Mutating an antibody Fv against HypA

The target is the bacterial hydrogenase maturation factor HypA: MSICEGILQVMEEQAASQQFKRVKSVWLEIGPLAGVELDALRFGFDVVTRDSLADGARLEIIEMPGTAWCLACSKSVPIRQRFDACPECGSFQLQITGGDELRIKELEVD

The starting Fv, numbered sequentially along each chain, is: VH: QVQLVQSGAEVKKPGASVKVSCKAFGYVIIFYRIHWVRQAPGQGLEWVGWINPLNGDTNYAQKFQGRVTMTRDTSISTAYMELSRLRSDDTAVYYCARSDQGSHGLDIWGQGTMVTVSS VL: DIQMTQSPSSVSASVGDRVTIACRASESISYNLNWYQQRPGKAPQLLIYAASSLQSGVPSRFSGSGSGTDFTLTINSLQPEDFATYYCQQSLISPLTFGGGTKLEIK

Folding the sequences together gives this model.
Amino acid sequence: MSICEGILQVMEEQAASQQFKRVKSVWLEIGPLAGVELDALRFGFDVVTRDSLADGARLEIIEMPGTAWCLACSKSVPIRQRFDACPECGSFQLQITGGDELRIKELEVD
Amino acid sequence: QVQLVQSGAEVKKPGASVKVSCKAFGYVIIFYRIHWVRQAPGQGLEWVGWINPLNGDTNYAQKFQGRVTMTRDTSISTAYMELSRLRSDDTAVYYCARSDQGSHGLDIWGQGTMVTVSS
Amino acid sequence: DIQMTQSPSSVSASVGDRVTIACRASESISYNLNWYQQRPGKAPQLLIYAASSLQSGVPSRFSGSGSGTDFTLTINSLQPEDFATYYCQQSLISPLTFGGGTKLEIK
């Protein structure tokens, strides 16, 4: 199941339960560490939603920051990529704590 | 209604493997992590690991590294946990539970699967 | 690994009482602390996430507080259905360890 197929399925299920028939906009929260190619996501969204309740809908992407816990420093630090070193101490003993999100934040409907 | 439904109880001998299934209903599984948590009879909760159903990424507690494998099949909305080289102290109820990728709370739990390891 | 220590291990109380349960982390976990309720024979249920945020559908008599290493779950005006075992869990870093549990029994 692709991301775009999953988003469409969520919209269809929400439409059935909340009784709306058209989606105007979709907001996603996506972190840099989620492994999502944003250009491919936007293209796939247009293709998958064609002739659906979300045909022509706006796809809005909120980019979330990358964060990790440094085990050596015992504090939260910013990161940009998996396998970055701690910017404070240079240690590679990091665990990702944020920036791997893929969430449907909000739908704007008719 | 959102729910996780697990496969039935298992009785195994030491050295065998067990594979427990966790089927999701009422939500799209690629947007939520599936955790596995076990509870030995009369004991507390022990985190085993999680899987991200979107991409198959996993994170296991070191205690289980090398013996546990978590997988999924998104076409049937199902996650799996396989535990190998079973021993008597693996006897427990095994729960699957989902977490939101942002909040990390385990907000929906399966009913549990009793795995009994005895000779 | 981050060790999570709950106290007390059990408590006896009456309907209507106020009860507090403590949870201590071996290292600072900021606000990355969840609370669960488990009734006998049932799966756990999420009560509190992010130390103090009440899960949807959970009665307002439940509250959580604390940050860093010291956390508290408070139950105001105990009801018959609140007699259960309560677990804290840190959600900062793997393994996502639970406390040992606190059994709340009717007096």

All structures and outcomes here are computed, and none is confirmed by experiment.

The first mutant, heavy p.Gly26Lys/light p.Ile93Arg, is predicted to bind far more weakly than the starting design. Heavy Gly26 has no lasting contact, while light Ile93, in CDR-L3, rests against target Trp69 and Gln95. A charge may suit that patch poorly, or the heavy loop may need glycine's flexibility, but the mutant cannot be placed reliably enough to tell.

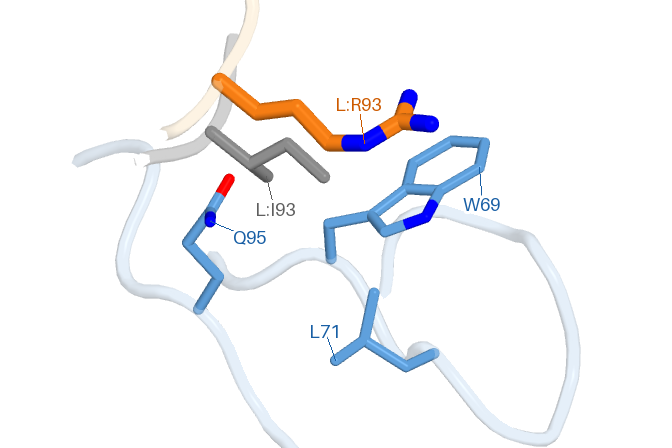
Light p.Ile93Arg, with the old side chain gray, the new one orange, and target Trp69, Leu71 and Gln95 blue. Each close-up shows one of several predicted models, with close polar atoms joined by dashes; the text follows the consensus of the predictions, so the two can differ.

Heavy p.Arg33Lys/light p.Tyr31Asn outperforms the starting design in predicted binding and is carried forward. In CDR-H1, Lys33 keeps arginine's salt bridge to target Asp100, while light position 31 makes no steady contact either way. Heavy Asp57 gains a salt bridge to target Arg82 and heavy Leu54 reaches target Leu102, although heavy Ile30 leaves target Met1. The shorter lysine may let CDR-H2 settle closer, but neither mutation is tested alone.

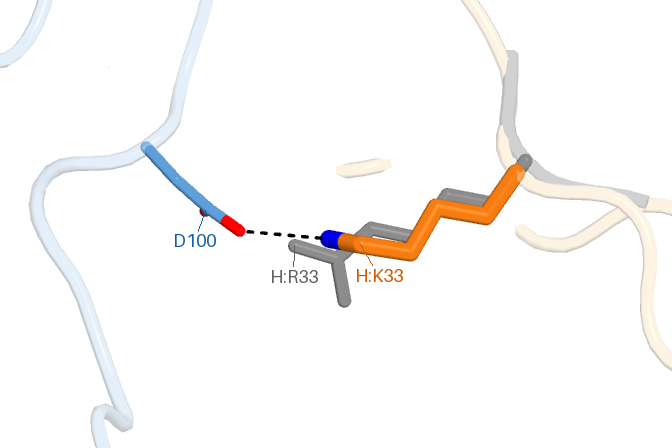
Heavy p.Arg33Lys with target Asp100.

With heavy p.Ile29Leu/light p.Ser94Gly, modelled affinity holds about steady, so the best design so far stands. Heavy position 29 stays out of contact, and light Gly94 preserves serine's hydrogen bond to target Gln95. That bond uses the binder's backbone, which probably explains why the side chain is dispensable.

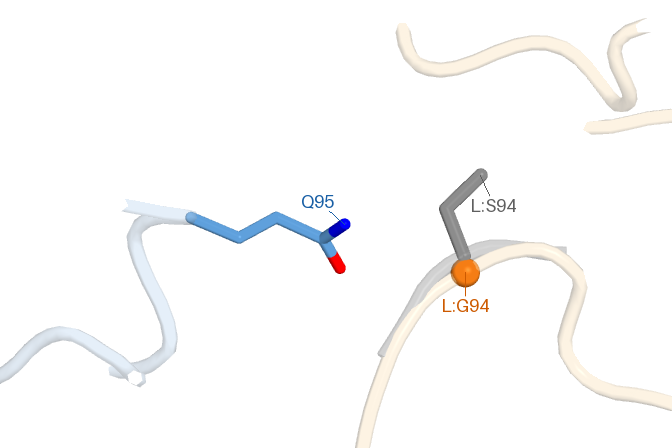
Light p.Ser94Gly with target Gln95.

The computed effect of heavy p.Phe31Leu/p.Leu54Ile on binding is strongly unfavorable. Heavy Phe31 lies across target Gly6, Ile7, Val10, Leu102 and Ile104, a nonpolar surface where helix meets strand, and heavy Leu54 touches target Ile3 and Leu102. Both replacements remain hydrophobic, suggesting that size and shape matter, though no dependable model of the complex emerges.

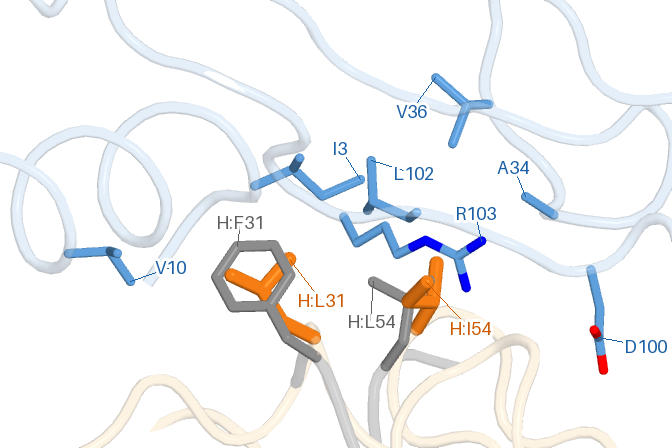
Heavy p.Phe31Leu/p.Leu54Ile with target Ile3, Val10 and Leu102.

For heavy p.Phe31Leu/p.Leu54Tyr, binding is expected to fall far below that of the best design so far. Heavy Tyr54 keeps leucine's partners, adds target Val36 and hydrogen bonds to the backbone of target Gly35. Heavy Leu31, however, holds only target Leu102. The additions apparently cannot replace the phenyl ring's grip on the helix.

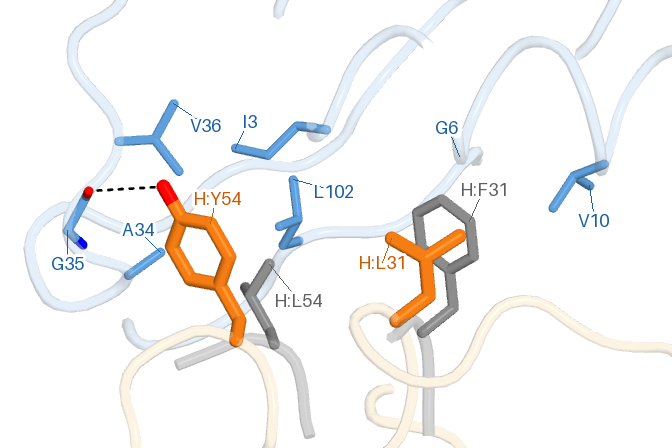
Heavy p.Phe31Leu/p.Leu54Tyr with target Ile3, Gly35, Val36 and Leu102.

The prediction is that heavy p.Phe31Ser/light p.Leu92Thr greatly weakens binding. Small polar residues replace both the ring on the target's helix and the leucine against target Trp69. Lost hydrophobic burial is a plausible cause, but the mutant's position on the target is uncertain.

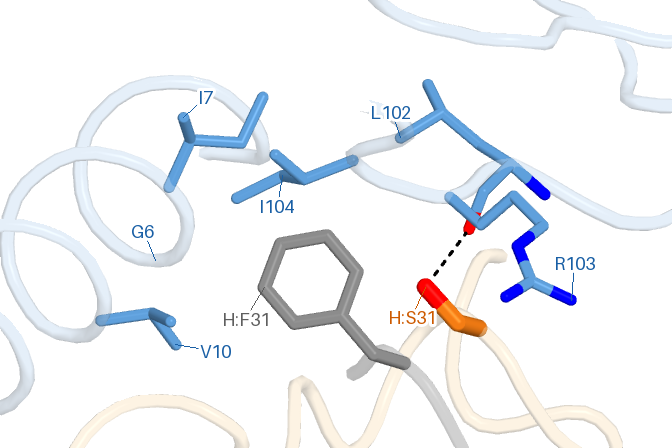
Heavy p.Phe31Ser with target Gly6, Ile7, Val10 and Leu102.

Light p.Ile93Val/p.Ser94Arg roughly matches the best design so far in predicted binding and is not kept. Light Val93 still touches target Trp69 but lets go of Gln95. Light Arg94 retains the backbone bond, lies along target Gln95 and hydrogen bonds to the backbone of target Ile96, perhaps offsetting that loss.

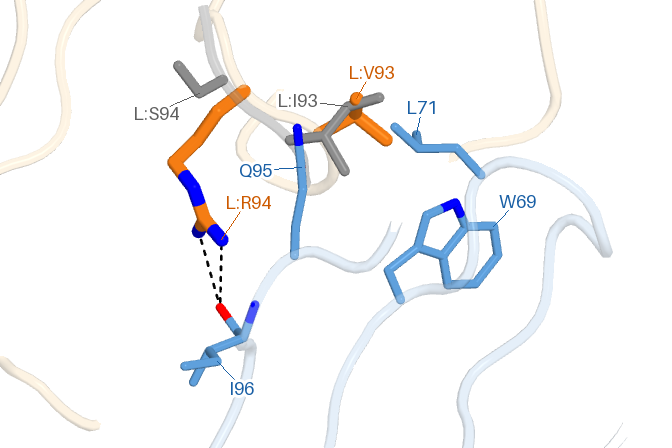
Light p.Ile93Val/p.Ser94Arg with target Trp69, Gln95 and Ile96.

Through heavy p.Ile30Leu/p.His104Lys, modelled affinity rises, and this mutant becomes the best design so far. Heavy Ile30 only grazes target Ser2, Ile3 and Gly6, whereas leucine settles against target Met1. In CDR-H3, Lys104 stays at the fringe near target Thr97, like histidine, but also approaches target Glu101. Heavy Asn52 gains a hydrogen bond to the backbone of target Asp100. Leucine's different branching or lysine's charge near an acid could each help.

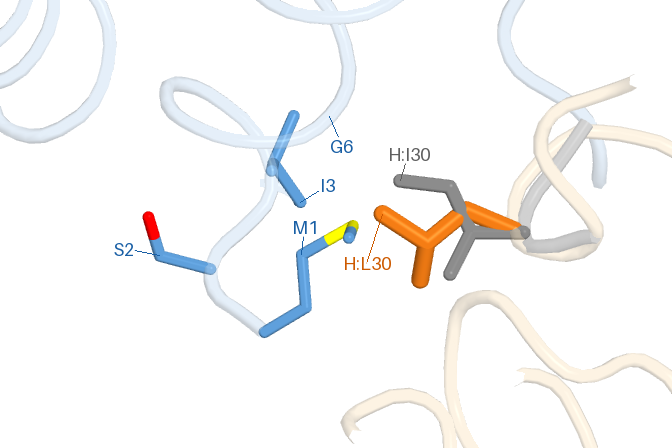
Heavy p.Ile30Leu with target Met1, Ser2, Ile3 and Gly6.

Heavy p.Val28Ser/p.Asn55Trp is computed to be highly unfavorable for binding. Heavy Val28 covers Gly6, Gln9 and Val10 on the target's helix, which serine hardly reaches. Heavy Trp55 keeps asparagine's bond to the backbone of target Ala34 and meets Gly35, but its neighbors, heavy Asn52 and Leu54, lose contacts. Both an uncovered helix and a crowded CDR-H2 may contribute.

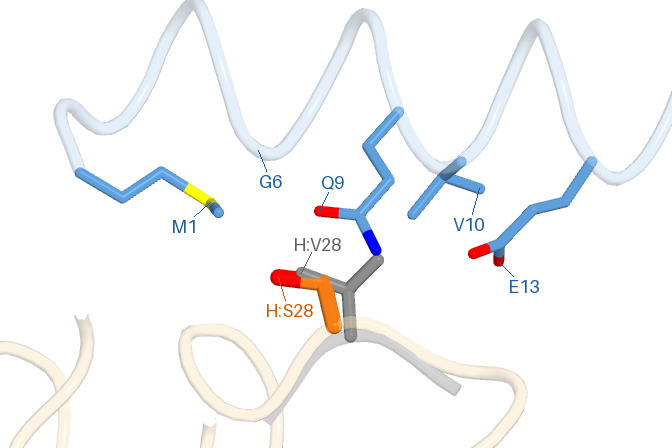
Heavy p.Val28Ser with target Gly6, Gln9 and Val10.

Once heavy p.Leu30Trp/light p.Ser94Thr is introduced, binding is expected to decrease sharply. Heavy Trp30 extends from target Met1 onto Ser2 and Ile3, and light Thr94 adds a hydrogen bond to target Gln95. Meanwhile, heavy Phe31 loses target Gly6 and Ile7. The bulky indole may gain its contacts at the expense of a more valuable neighbor.

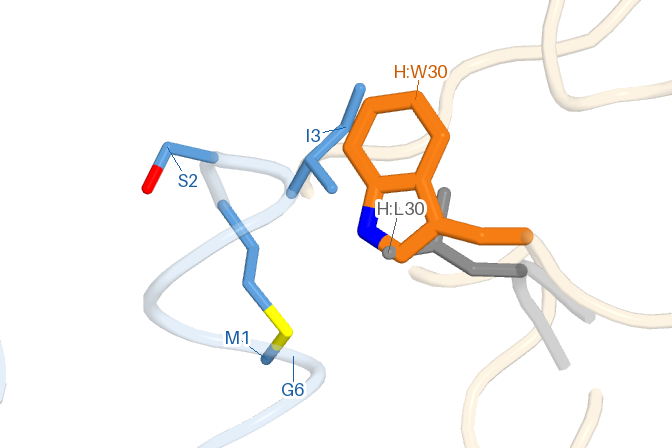
Heavy p.Leu30Trp with target Met1, Ser2, Ile3 and Gly6.

Heavy p.Val28His/p.Leu30Trp is predicted to weaken binding. Heavy His28 trades valine's helix contacts for target Met1, while heavy Trp30 moves onto target Ser2 and Ile3. Heavy Thr74, in the framework, loses its bond to the backbone of target Met1. These larger residues seem to fit the start of the target chain less well.

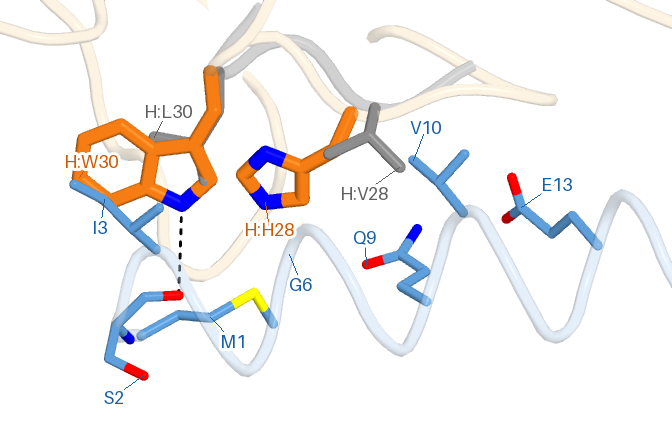
Heavy p.Val28His/p.Leu30Trp with target Met1, Ser2, Ile3 and Val10.

Heavy p.Gly102Glu/p.Gly105Ala surpasses the best design so far in computed binding and replaces it. Neither CDR-H3 glycine has a stable contact, but heavy Glu102 lies against target Arg103 and forms a salt bridge with it. This charge pairing is the likeliest explanation, although heavy Ala105, still out of contact, might stiffen the loop. Heavy Leu30 also shifts from target Met1 to Ile3.

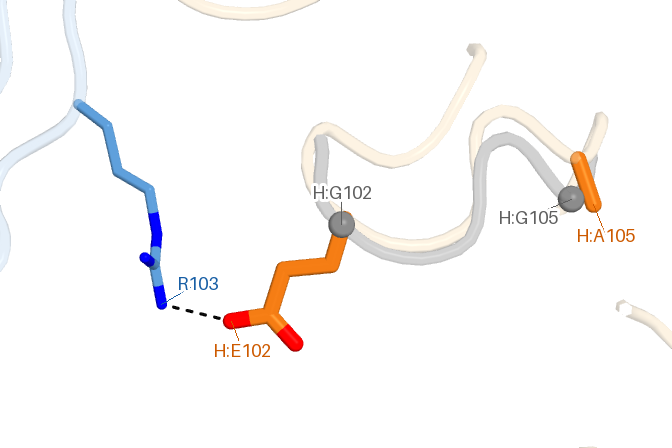
Heavy p.Gly102Glu/p.Gly105Ala with target Arg103.

With heavy p.Val28Gly/p.Leu30Tyr, predicted affinity falls. Heavy Tyr30 hydrogen bonds to the backbone of target Met1, Ser2 and Ile3, but heavy Gly28 gives up valine's packing against target Gln9 and Val10, and heavy Phe31 loses target Gly6. Again, extra contacts at the target's terminus appear a poor exchange for covering its helix.

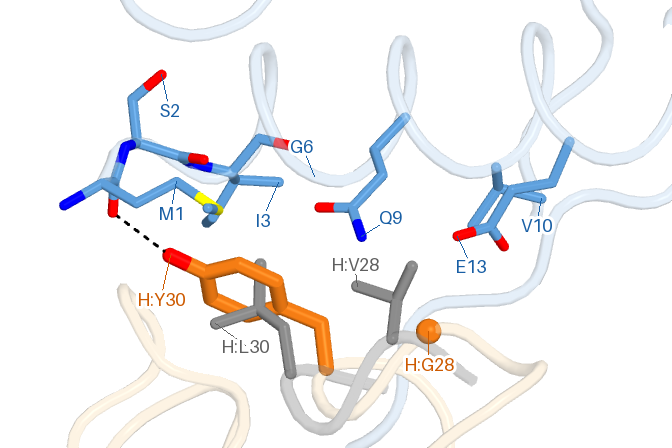
Heavy p.Val28Gly/p.Leu30Tyr with target Met1, Ser2, Ile3, Gln9 and Val10.

The modelled effect of heavy p.Glu102Asp/light p.Ser30Gly on binding is about neutral, and the mutant is set aside. Heavy Asp102 keeps the salt bridge to target Arg103 without glutamate's packing, suggesting that charge matters more than length here. Light position 30, in CDR-L1, has no persistent contact before or after.

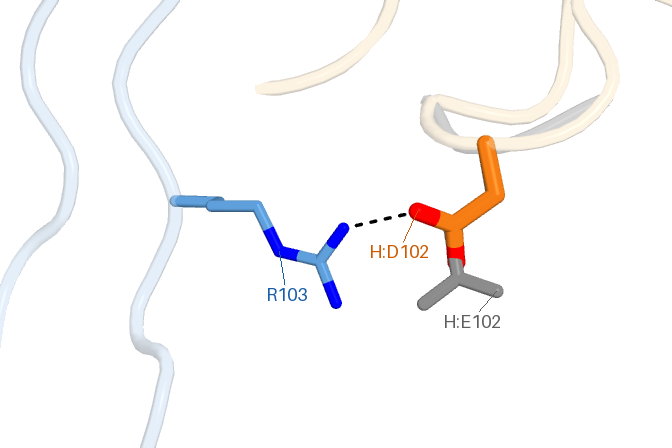
Heavy p.Glu102Asp with target Arg103.

For heavy p.Phe31Ser/p.Leu54Phe, binding is expected to drop steeply. Heavy Ser31 merely brushes target Val10, while heavy Phe54 keeps target Ile3 and Leu102 but not Glu101. Heavy Asn52 and Asn55 also lose their bonds to the target's backbone. Removing the ring at heavy position 31 probably does much of the damage, since every mutant lacking it fares badly, though always alongside another mutation.

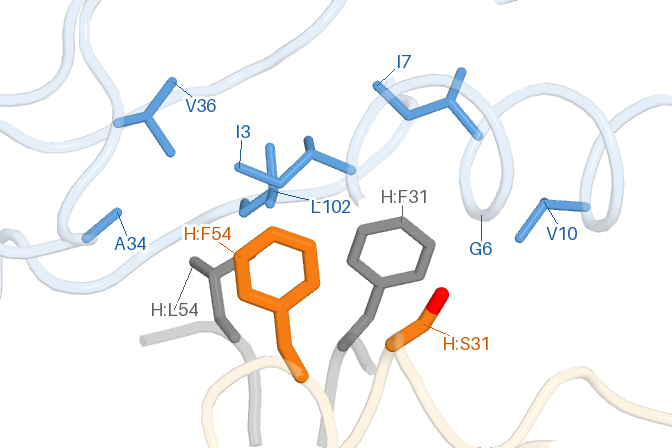
Heavy p.Phe31Ser/p.Leu54Phe with target Ile3, Ile7, Val10 and Leu102.

The best design overall, predicted to bind far better than the start and with a confidently modelled interface, carries heavy p.Ile30Leu/p.Arg33Lys/p.Gly102Glu/p.His104Lys/p.Gly105Ala and light p.Tyr31Asn: VH: QVQLVQSGAEVKKPGASVKVSCKAFGYVILFYKIHWVRQAPGQGLEWVGWINPLNGDTNYAQKFQGRVTMTRDTSISTAYMELSRLRSDDTAVYYCARSDQESKALDIWGQGTMVTVSS VL: DIQMTQSPSSVSASVGDRVTIACRASESISNNLNWYQQRPGKAPQLLIYAASSLQSGVPSRFSGSGSGTDFTLTINSLQPEDFATYYCQQSLISPLTFGGGTKLEIK

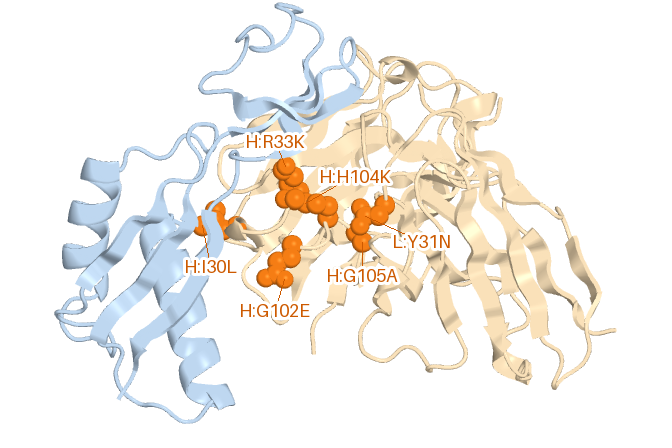
The final complex, with the target pale blue, the binder pale orange and the side chains that differ from the start as orange spheres.

The predictions favor a closely fitted hydrophobic center on the heavy chain: Phe31 between the target's helix and Leu102, Val28 along that helix, and leucines at 30 and 54 beside target Ile3. Around it they favor complementary charges, with heavy Lys33 facing target Asp100, heavy Lys104 facing target Glu101, heavy Asp57 facing target Arg82, and either acid at heavy 102 facing target Arg103. Nonpolar residues at light 92 and 93 cover target Trp69, while light 94 bonds through its backbone and tolerates glycine or arginine.

Although paired mutations leave individual effects uncertain, the predictions argue against shrinking heavy Phe31, replacing heavy Val28 with tiny or polar residues, placing large aromatics at heavy 30, 54 or 55, and making light 92 or 93 polar or charged.